# Fitting a minibinder to the helices of an Hpt domain

A protein surface that mixes leucines and phenylalanines with glutamates, glutamines and serines poses an awkward chemical problem. A binder has to cover the oily side chains without stranding the polar groups away from water, and the helices underneath leave little room for adjustment.

The target here is an Hpt domain-containing protein from Fundidesulfovibrio, and its partner is an 86-residue minibinder. Every structure and outcome below comes from computational prediction, with nothing measured in a lab.

Target sequence: MDINRVPQALRPLLPEFVASGRETLARVREAVAAGEWEAARKAAHALKGSCQLFQLRELGEAARLAEEALLRGEGAREELREFEELLEAVASGK

Starting binder: SFTKKELMNLLADAALAVVRVLGTPEEIREVEELYEKVMREGPAEYLEAMFKIGAKNIKERMPGDKLRQKTLKRMEDLRKAFLAAP

Predicted complex (target, then binder):
């Protein structure tokens, strides 16, 4: 993950981006467990938007794939796991 | 510390990034035209227009209450720093 792609003005917000990402990811997983597919899709869409704004391409792709799976009523388990791994790499500066 | 030109670039780049993701096609077109003018000529009025479109888009369309608030504050702080720089 190349954090140098993050717009320079937004780099100081990366800790809050990570915190927001963790909260929203939990929301997606909770909605999936409850079978609330529209709520899950909306939360994944928000993840995708935030990743696009911060230009974190690999995170954004994982969120997009998760959103697509959720549109089909699928649990998106692998897509969400990949997203989480990438998010934690941003959190640790890797 | 950042120079006035560096602050201009930071604010213009942030506003452009925000509007390209969150904005309507008309807003995207408008902010891209303003960006070219800011980078070529540097007039503060074009930068102010970019800031207003960007801030509007953050307020109205950015997800995540806390992240939205901090992003807006960051943009506002950059604007204030630009105006204060010699």
């Amino acid at each position: 993950m190349d954090i140098n792609r993050v717009p320079q003005a937004l780099r100081p917000l990366l800790p809050e981006f990570v915190a927001s990402g963790r909260e929203t990811l939990a929301r997606v997983r909770e909605a999936v467990a409850a079978g609330e597919w529209e709520a899950a899709r909306k939360a994944a869409h928000a993840l995708k938007g935030s990743c696009q704004l911060f230009q974190l391409r690999e995170l954004g792709e994982a969120a997009r794939l998760a959103e697509e799976a959720l549109l089909r009523g699928e649990g998106a388990r692998e897509e969400l796991r990949e997203f989480e791994e990438l998010l934690e790499a941003v959190a640790s500066g890797k | 510390s950042f120079t006035k030109k560096e602050l201009m670039n930071l604010l213009a780049d942030a506003a452009l990034a925000v509007v390209r993701v969150l904005g309507t096609p008309e807003e995207i077109r408008e902010v891209e035209e303003l960006y070219e003018k800011v980078m070529r000529e540097g007039p503060a009025e074009y930068l102010e227009a970019m800031f207003k479109i960007g801030a509007k888009n953050i307020k109205e369309r950015m997800p995540g209450d806390k992240l939205r608030q901090k992003t807006l504050k960051r943009m506002e702080d950059l604007r204030k720093a630009f105006l204060a720089a010699p």

Each variant is built from the best design so far, called the parent sequence, and compared with it. Target residues are always identified as the target's, and all others belong to the binder.

## Helix 4 and the rim of the site

Two substitutions are made together, Lys70 to Ser and Arg74 to Glu, and the predicted outcome is a steep decline in binding. In the parent sequence, Lys70 lies against target Glu16, while Arg74 hydrogen-bonds to the backbone of target Ala9. The variant cannot be placed on the target with confidence. Serine gives up a positive charge beside an acid, and glutamate cannot replace arginine as a hydrogen-bond donor, so either could be responsible.

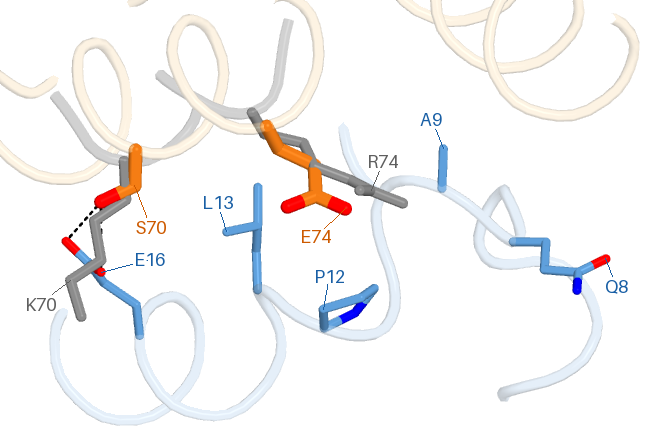
Lys70 to Ser and Arg74 to Glu near target Ala9, Leu13 and Glu16, with old side chains in gray, new ones in orange and target residues in blue. Each close-up shows one of several predicted models, with close polar atoms joined by dashes; some don't hold up in repeat predictions, and the text doesn't count them.

If Phe2 to Tyr is engineered into the binder, the target is expected to find it an essentially unchanged partner. Either ring, on a loop at the start of the chain, only grazes target Gln8, so the added hydroxyl probably has little to do. Phe2 stays.

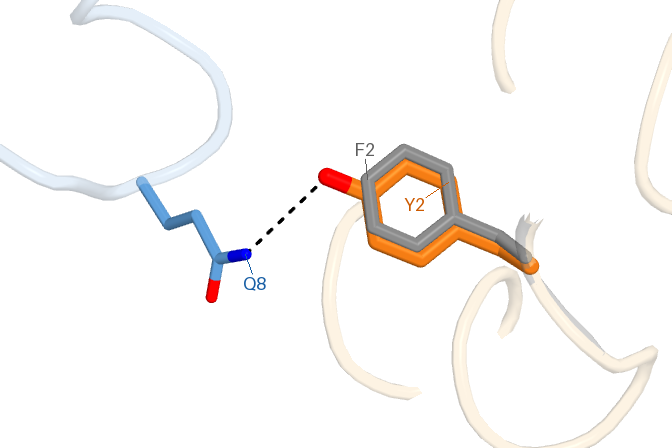
Phe2 to Tyr beside target Gln8.

In the model, Leu78 to Phe appears to leave the binder far worse at binding. Both side chains merely brush target Ala9 from helix 4. Elsewhere, Arg74 gains contact with target Pro12, and Leu67 loses target Ser20. The larger ring may disturb how the helix sits, though these modest changes hardly explain so large a loss.

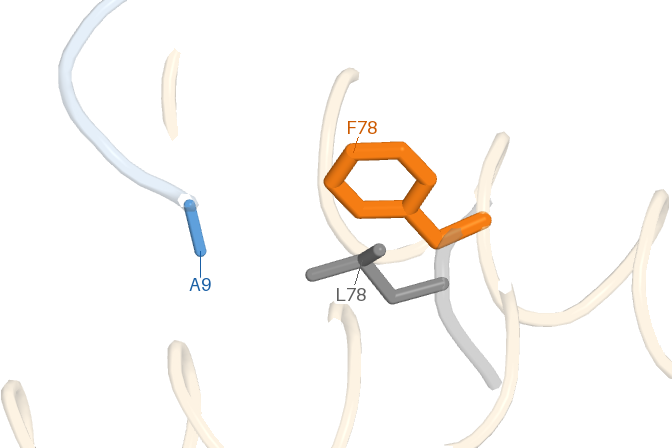
Leu78 to Phe beside target Ala9.

The binder bearing Leu10 to Glu and Lys66 to Tyr is predicted to stick much less well than the parent sequence. Leu10, on helix 1, rests against target Gln8 and Ala9, whereas glutamate scarcely reaches that alanine. Tyr66 keeps the lysine's contact with target Glu16 but lacks its complementary charge, and Leu67 again loses target Ser20. Both poorer packing and the lost charge may contribute.

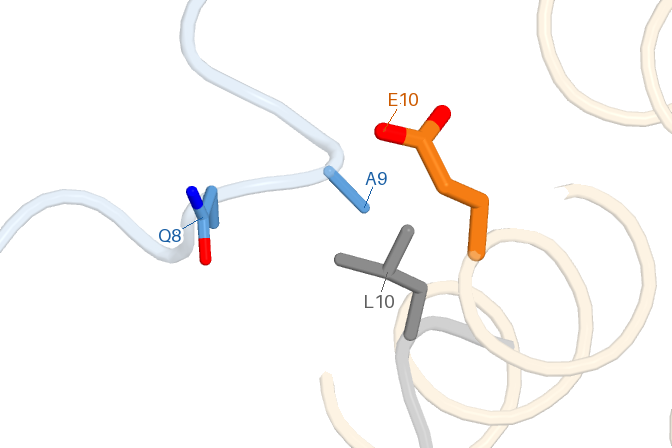
Leu10 to Glu beside target Gln8 and Ala9.

Lys70 to Tyr is paired with Arg74 to Lys, and computed binding falls sharply. No dependable arrangement of the complex emerges to show what becomes of the contacts with target Glu16 and Ala9. Lysine preserves the charge at position 74 but lacks arginine's reach and its broad hydrogen-bonding tip. That may matter, although the tyrosine could also be at fault.

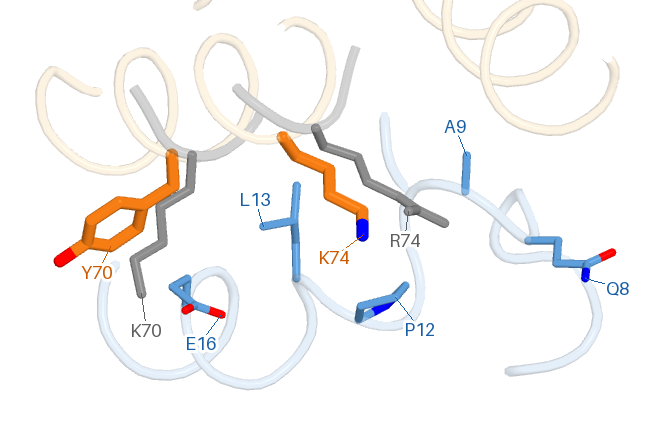
Lys70 to Tyr and Arg74 to Lys near target Ala9, Leu13 and Glu16.

With Val18 to Trp and Thr71 to Phe, the target is predicted to find the binder a much looser partner. Thr71, on helix 4, touches target Leu13, and phenylalanine extends this to target Leu10 and Phe54. Phe2 also settles against target Gln8. On helix 1, however, Trp18 all but loses the valine's contact with target Leu53. The bulky rings may reach new neighbors at the expense of the overall fit.

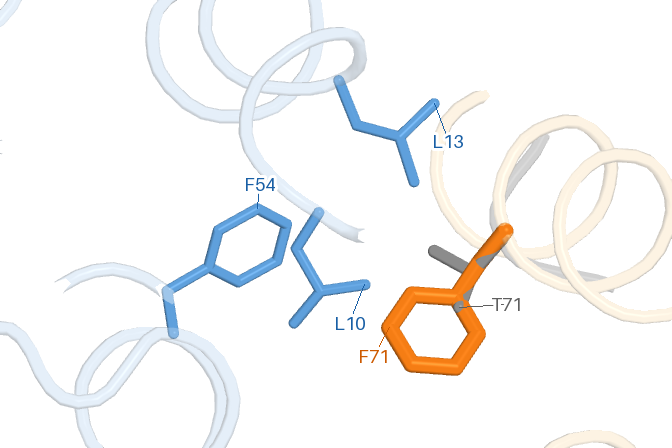
Thr71 to Phe among target Leu10, Leu13 and Phe54.

Leu78 to Lys appears, in the model, to weaken binding greatly. The leucine only skims target Ala9, yet the variant has no reliable placement. Since phenylalanine also fares badly here, leucine may be supporting the binder's own fold, a role that target contacts would not reveal.

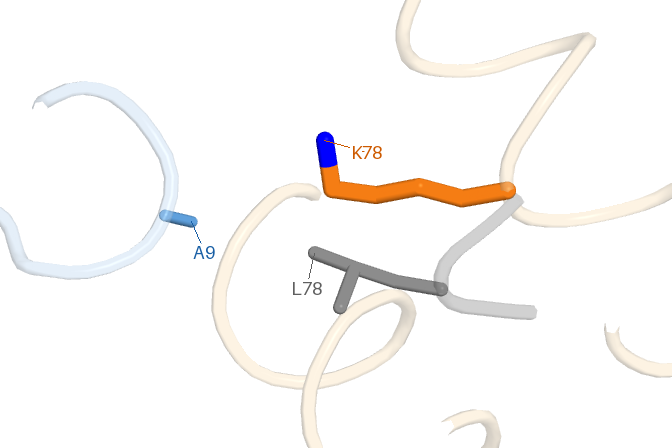
Leu78 to Lys near target Ala9.

## Around the target's Leu13, Glu16 and Phe54

The binder bearing Lys70 to Met is expected to hold the target less well than the parent sequence. Methionine stays against target Glu16 and adds target Leu13, but it is neutral. The likely lesson is that extra nonpolar contact does not repay the loss of a positive charge near the glutamate.

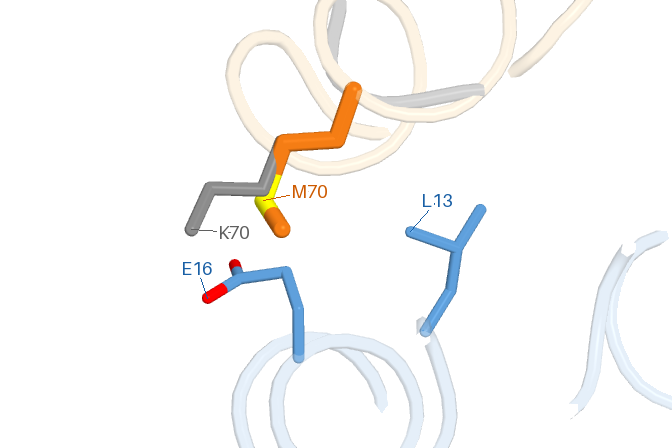
Lys70 to Met beside target Leu13 and Glu16.

Pro63 to Lys and Thr71 to Lys are introduced together, and the predicted result is a large decline. In the parent sequence, Pro63 sits in a loop against target Ala46, and Thr71 meets target Leu13. The variant's position on the target is uncertain. Burying a charge among leucines is usually costly, and removing proline may also loosen the loop.

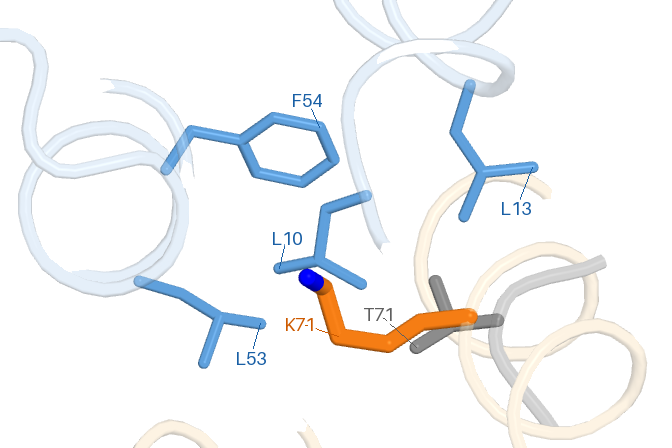
Thr71 to Lys, laid onto the parent sequence's pose, among target Leu10, Leu13, Leu53 and Phe54.

If Thr71 to Asn is made alone, the modelled binder becomes a far looser partner. Again there is no convincing docked structure. Asparagine is close to threonine in size but more polar, and it lacks the methyl group and the branch at the beta carbon, next to the backbone. It probably suits target Leu13 poorly.

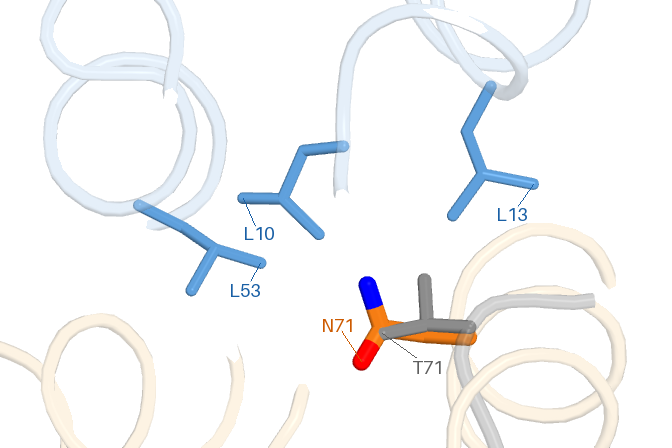
Thr71 to Asn near target Leu10, Leu13 and Leu53.

In the model, Ala14 to Ile with Leu67 to Tyr leaves binding much worse. Leu67, on helix 4, nestles among target Glu16, Phe17, Ser20 and Phe54, and tyrosine keeps only the last of these. Val18 and Met62 also lose target Leu53. On helix 1, Ile14 turns a faint touch into packing against target Ala9 and Leu10, but this apparently cannot offset the losses.

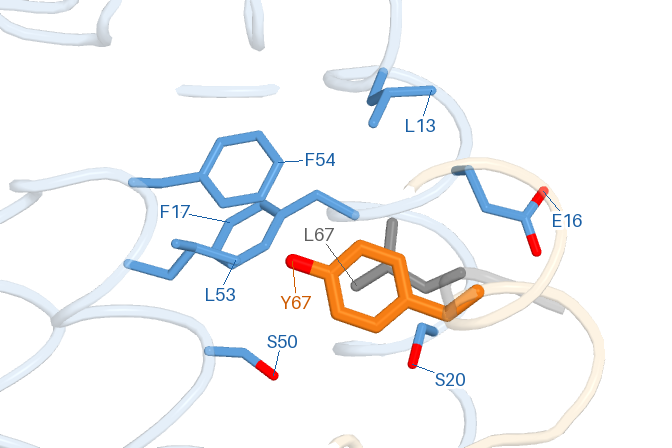
Leu67 to Tyr among target Glu16, Phe17, Ser20 and Phe54.

The binder bearing Thr71 to Ile is predicted to stick about as well as the parent sequence. Isoleucine keeps target Leu13 and adds target Phe54, while Lys70 also reaches that leucine. A nonpolar, beta-branched residue seems to be tolerated, but the added contacts bring no clear benefit, and the substitution is not kept.

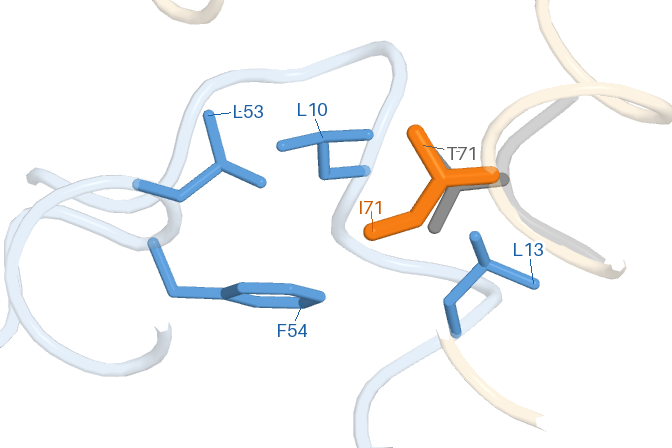
Thr71 to Ile among target Leu10, Leu13, Leu53 and Phe54.

Asn57 to Val is combined with Thr71 to Val, and the predicted outcome is an improvement. Valine has threonine's shape with a methyl in place of the hydroxyl, and Val71 contacts target Leu10 and Phe54 as well as target Leu13. Leu22 gains target Leu53 and Arg74 gains target Leu13, while binder Leu10 loses target Ala9.

A better match to this oily patch is a plausible explanation. Position 57, on helix 3, makes no lasting target contact before or after, but it could act through the fold, so the credit belongs to the pair. Both substitutions enter the parent sequence.

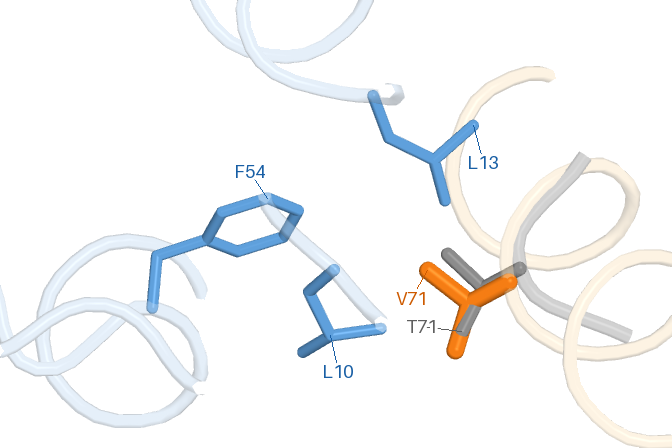
Thr71 to Val among target Leu10, Leu13 and Phe54.

## The loop and the start of helix 4

If Met62 to Ile and Pro63 to Lys are added, the target is expected to find a much looser partner. Met62 leans on target Leu53 and Pro63 on target Ala46, and both contacts fade with the replacements. Leu22 also loses target Leu53, Leu67 loses target Phe17, and Val71 loses target Leu10. This spread suggests that the loop helps position the helices.

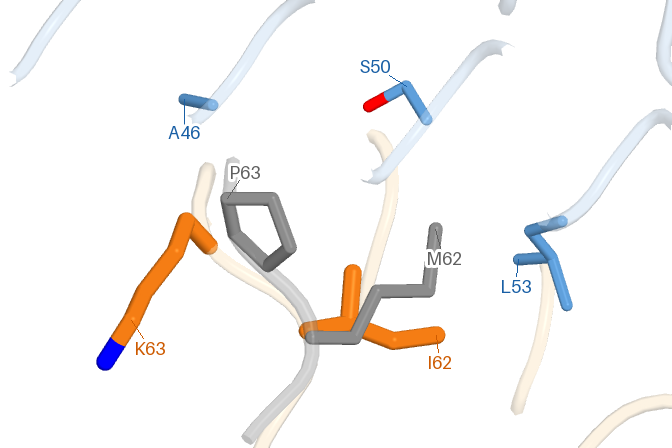
Met62 to Ile and Pro63 to Lys near target Ala46, Ser50 and Leu53.

Leu67 to Met with Val71 to Leu appears to reduce modelled binding. Met67 keeps the leucine's neighbors except target Ser20. Leu71 holds on to target Leu13 but trades target Leu10 and Phe54 for target Leu53, and Arg74 shifts its packing from target Leu13 to target Pro12. Both replacements are hydrophobic, so shape is the likelier problem.

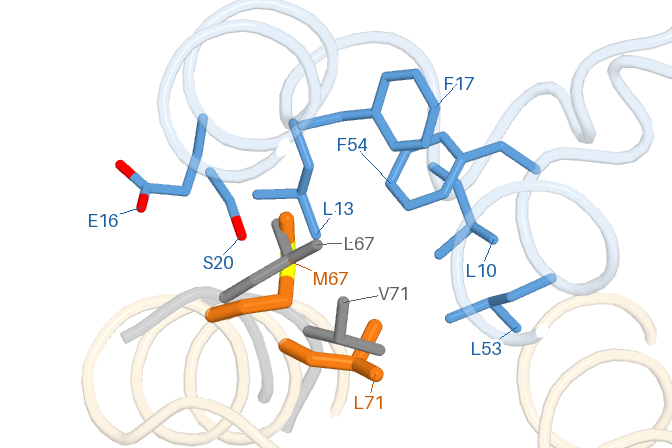
Leu67 to Met and Val71 to Leu among target Leu13, Phe17, Ser20, Leu53 and Phe54.

## The flanks at the target's Ala9 and Leu53

The binder bearing Leu10 to Phe and Lys66 to Met is predicted to stick far less well than the parent sequence. Phe10 retains the contact with target Gln8. Lys66 only grazes target Glu23 in this parent sequence, and methionine finds no steady partner. Leu78 gains target Ala9 as Leu22 loses target Leu53. The lost charge may matter, but the contacts do not account for the size of the drop.

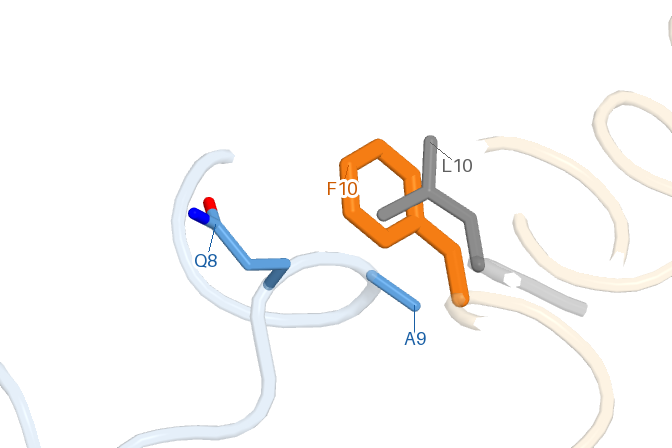
Leu10 to Phe beside target Gln8 and Ala9.

Arg74 to Asn is made alone, and predicted binding declines steeply. Arginine both hydrogen-bonds to the backbone of target Ala9 and lies along target Leu13. Asparagine is probably too short to do the same, and the variant finds no trustworthy binding position. Here the effect can be assigned to position 74 itself.

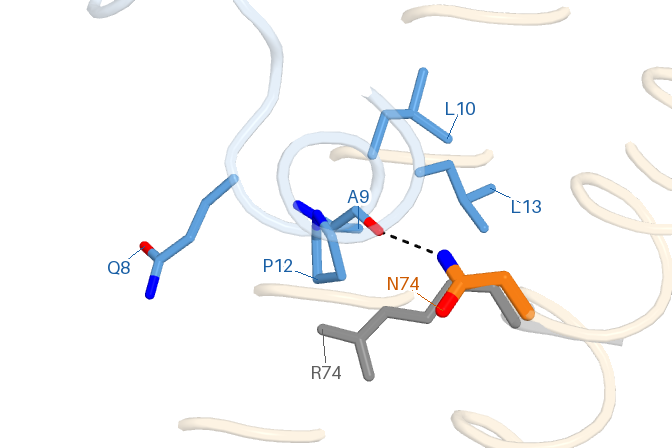
Arg74 to Asn near target Ala9, Pro12 and Leu13.

With Ala17 to Gly and Leu78 to Glu, the binder is computed to be a far looser partner. Ala17 rests on target Pro7, whereas glycine only brushes target Ala9, and Glu78 loses even the leucine's light touch. The binder shifts, parting its Leu10 from target Gln8, Val18 from target Leu53 and Val21 from target Gln52, although new contacts form elsewhere. Glycine may destabilize helix 1, and a charge at position 78 may unsettle the fold.

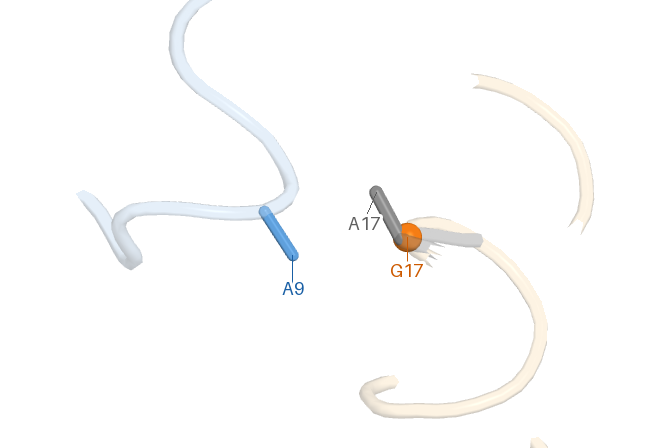
Ala17 to Gly near target Ala9, with the old binder laid onto the new pose.

In the model, Arg68 to Trp appears to leave the binder better at binding. Arg68, on helix 4, has no steady contact with the target, but tryptophan lies against target Leu53. Val71 reaches that leucine too, while Val18, Leu22 and Met62 let go of it. Val21 gains target Gly49, and binder Leu10 regains target Ala9. The broad indole ring plausibly covers the leucine better than the earlier arrangement does, and the substitution is kept.

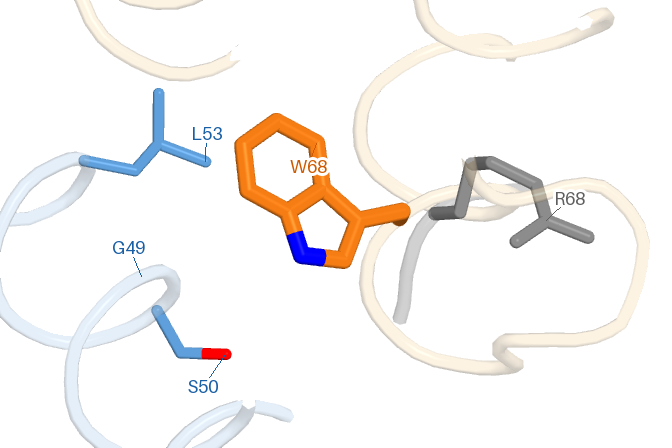
Arg68 to Trp beside target Gly49, Ser50 and Leu53.

## The whole interface

The best design carries Asn57 to Val, Arg68 to Trp and Thr71 to Val. It is predicted to bind far better than the starting binder, and its interface is modelled with confidence.

Final binder: SFTKKELMNLLADAALAVVRVLGTPEEIREVEELYEKVMREGPAEYLEAMFKIGAKVIKERMPGDKLWQKVLKRMEDLRKAFLAAP

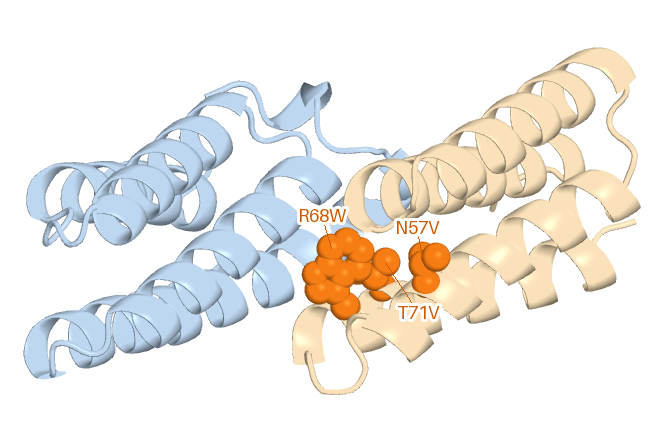
The final complex, with the target in pale blue, the binder in pale orange and the side chains that differ from the start as orange spheres.

The predictions favor a closely fitted hydrophobic center on helix 4. Leu67 sits among target Glu16, Phe17, Ser20 and Phe54, Trp68 covers target Leu53, and Val71 meets target Leu10, Leu13 and Leu53. Position 71 seems to prefer a compact, beta-branched residue, though valine's gain is seen only alongside Val57.

Beside that center, they favor long, positively charged side chains: Lys70 next to target Glu16, and Arg74 reaching the backbone of target Ala9. Helix 1 adds aliphatic support, with binder Leu10 on target Gln8 and Ala9, and Val21 on target Gly49, Gln52 and Leu53.

The predictions argue against removing those positive charges, making position 71 more polar, or replacing Leu78 just because it makes so little contact. Paired substitutions also suggest caution with the Met62 and Pro63 loop, and with aromatic rings at positions 10, 18, 67 and 71. Extra bulk is favored at position 68, where it brings a previously unengaged position onto the target's nonpolar surface.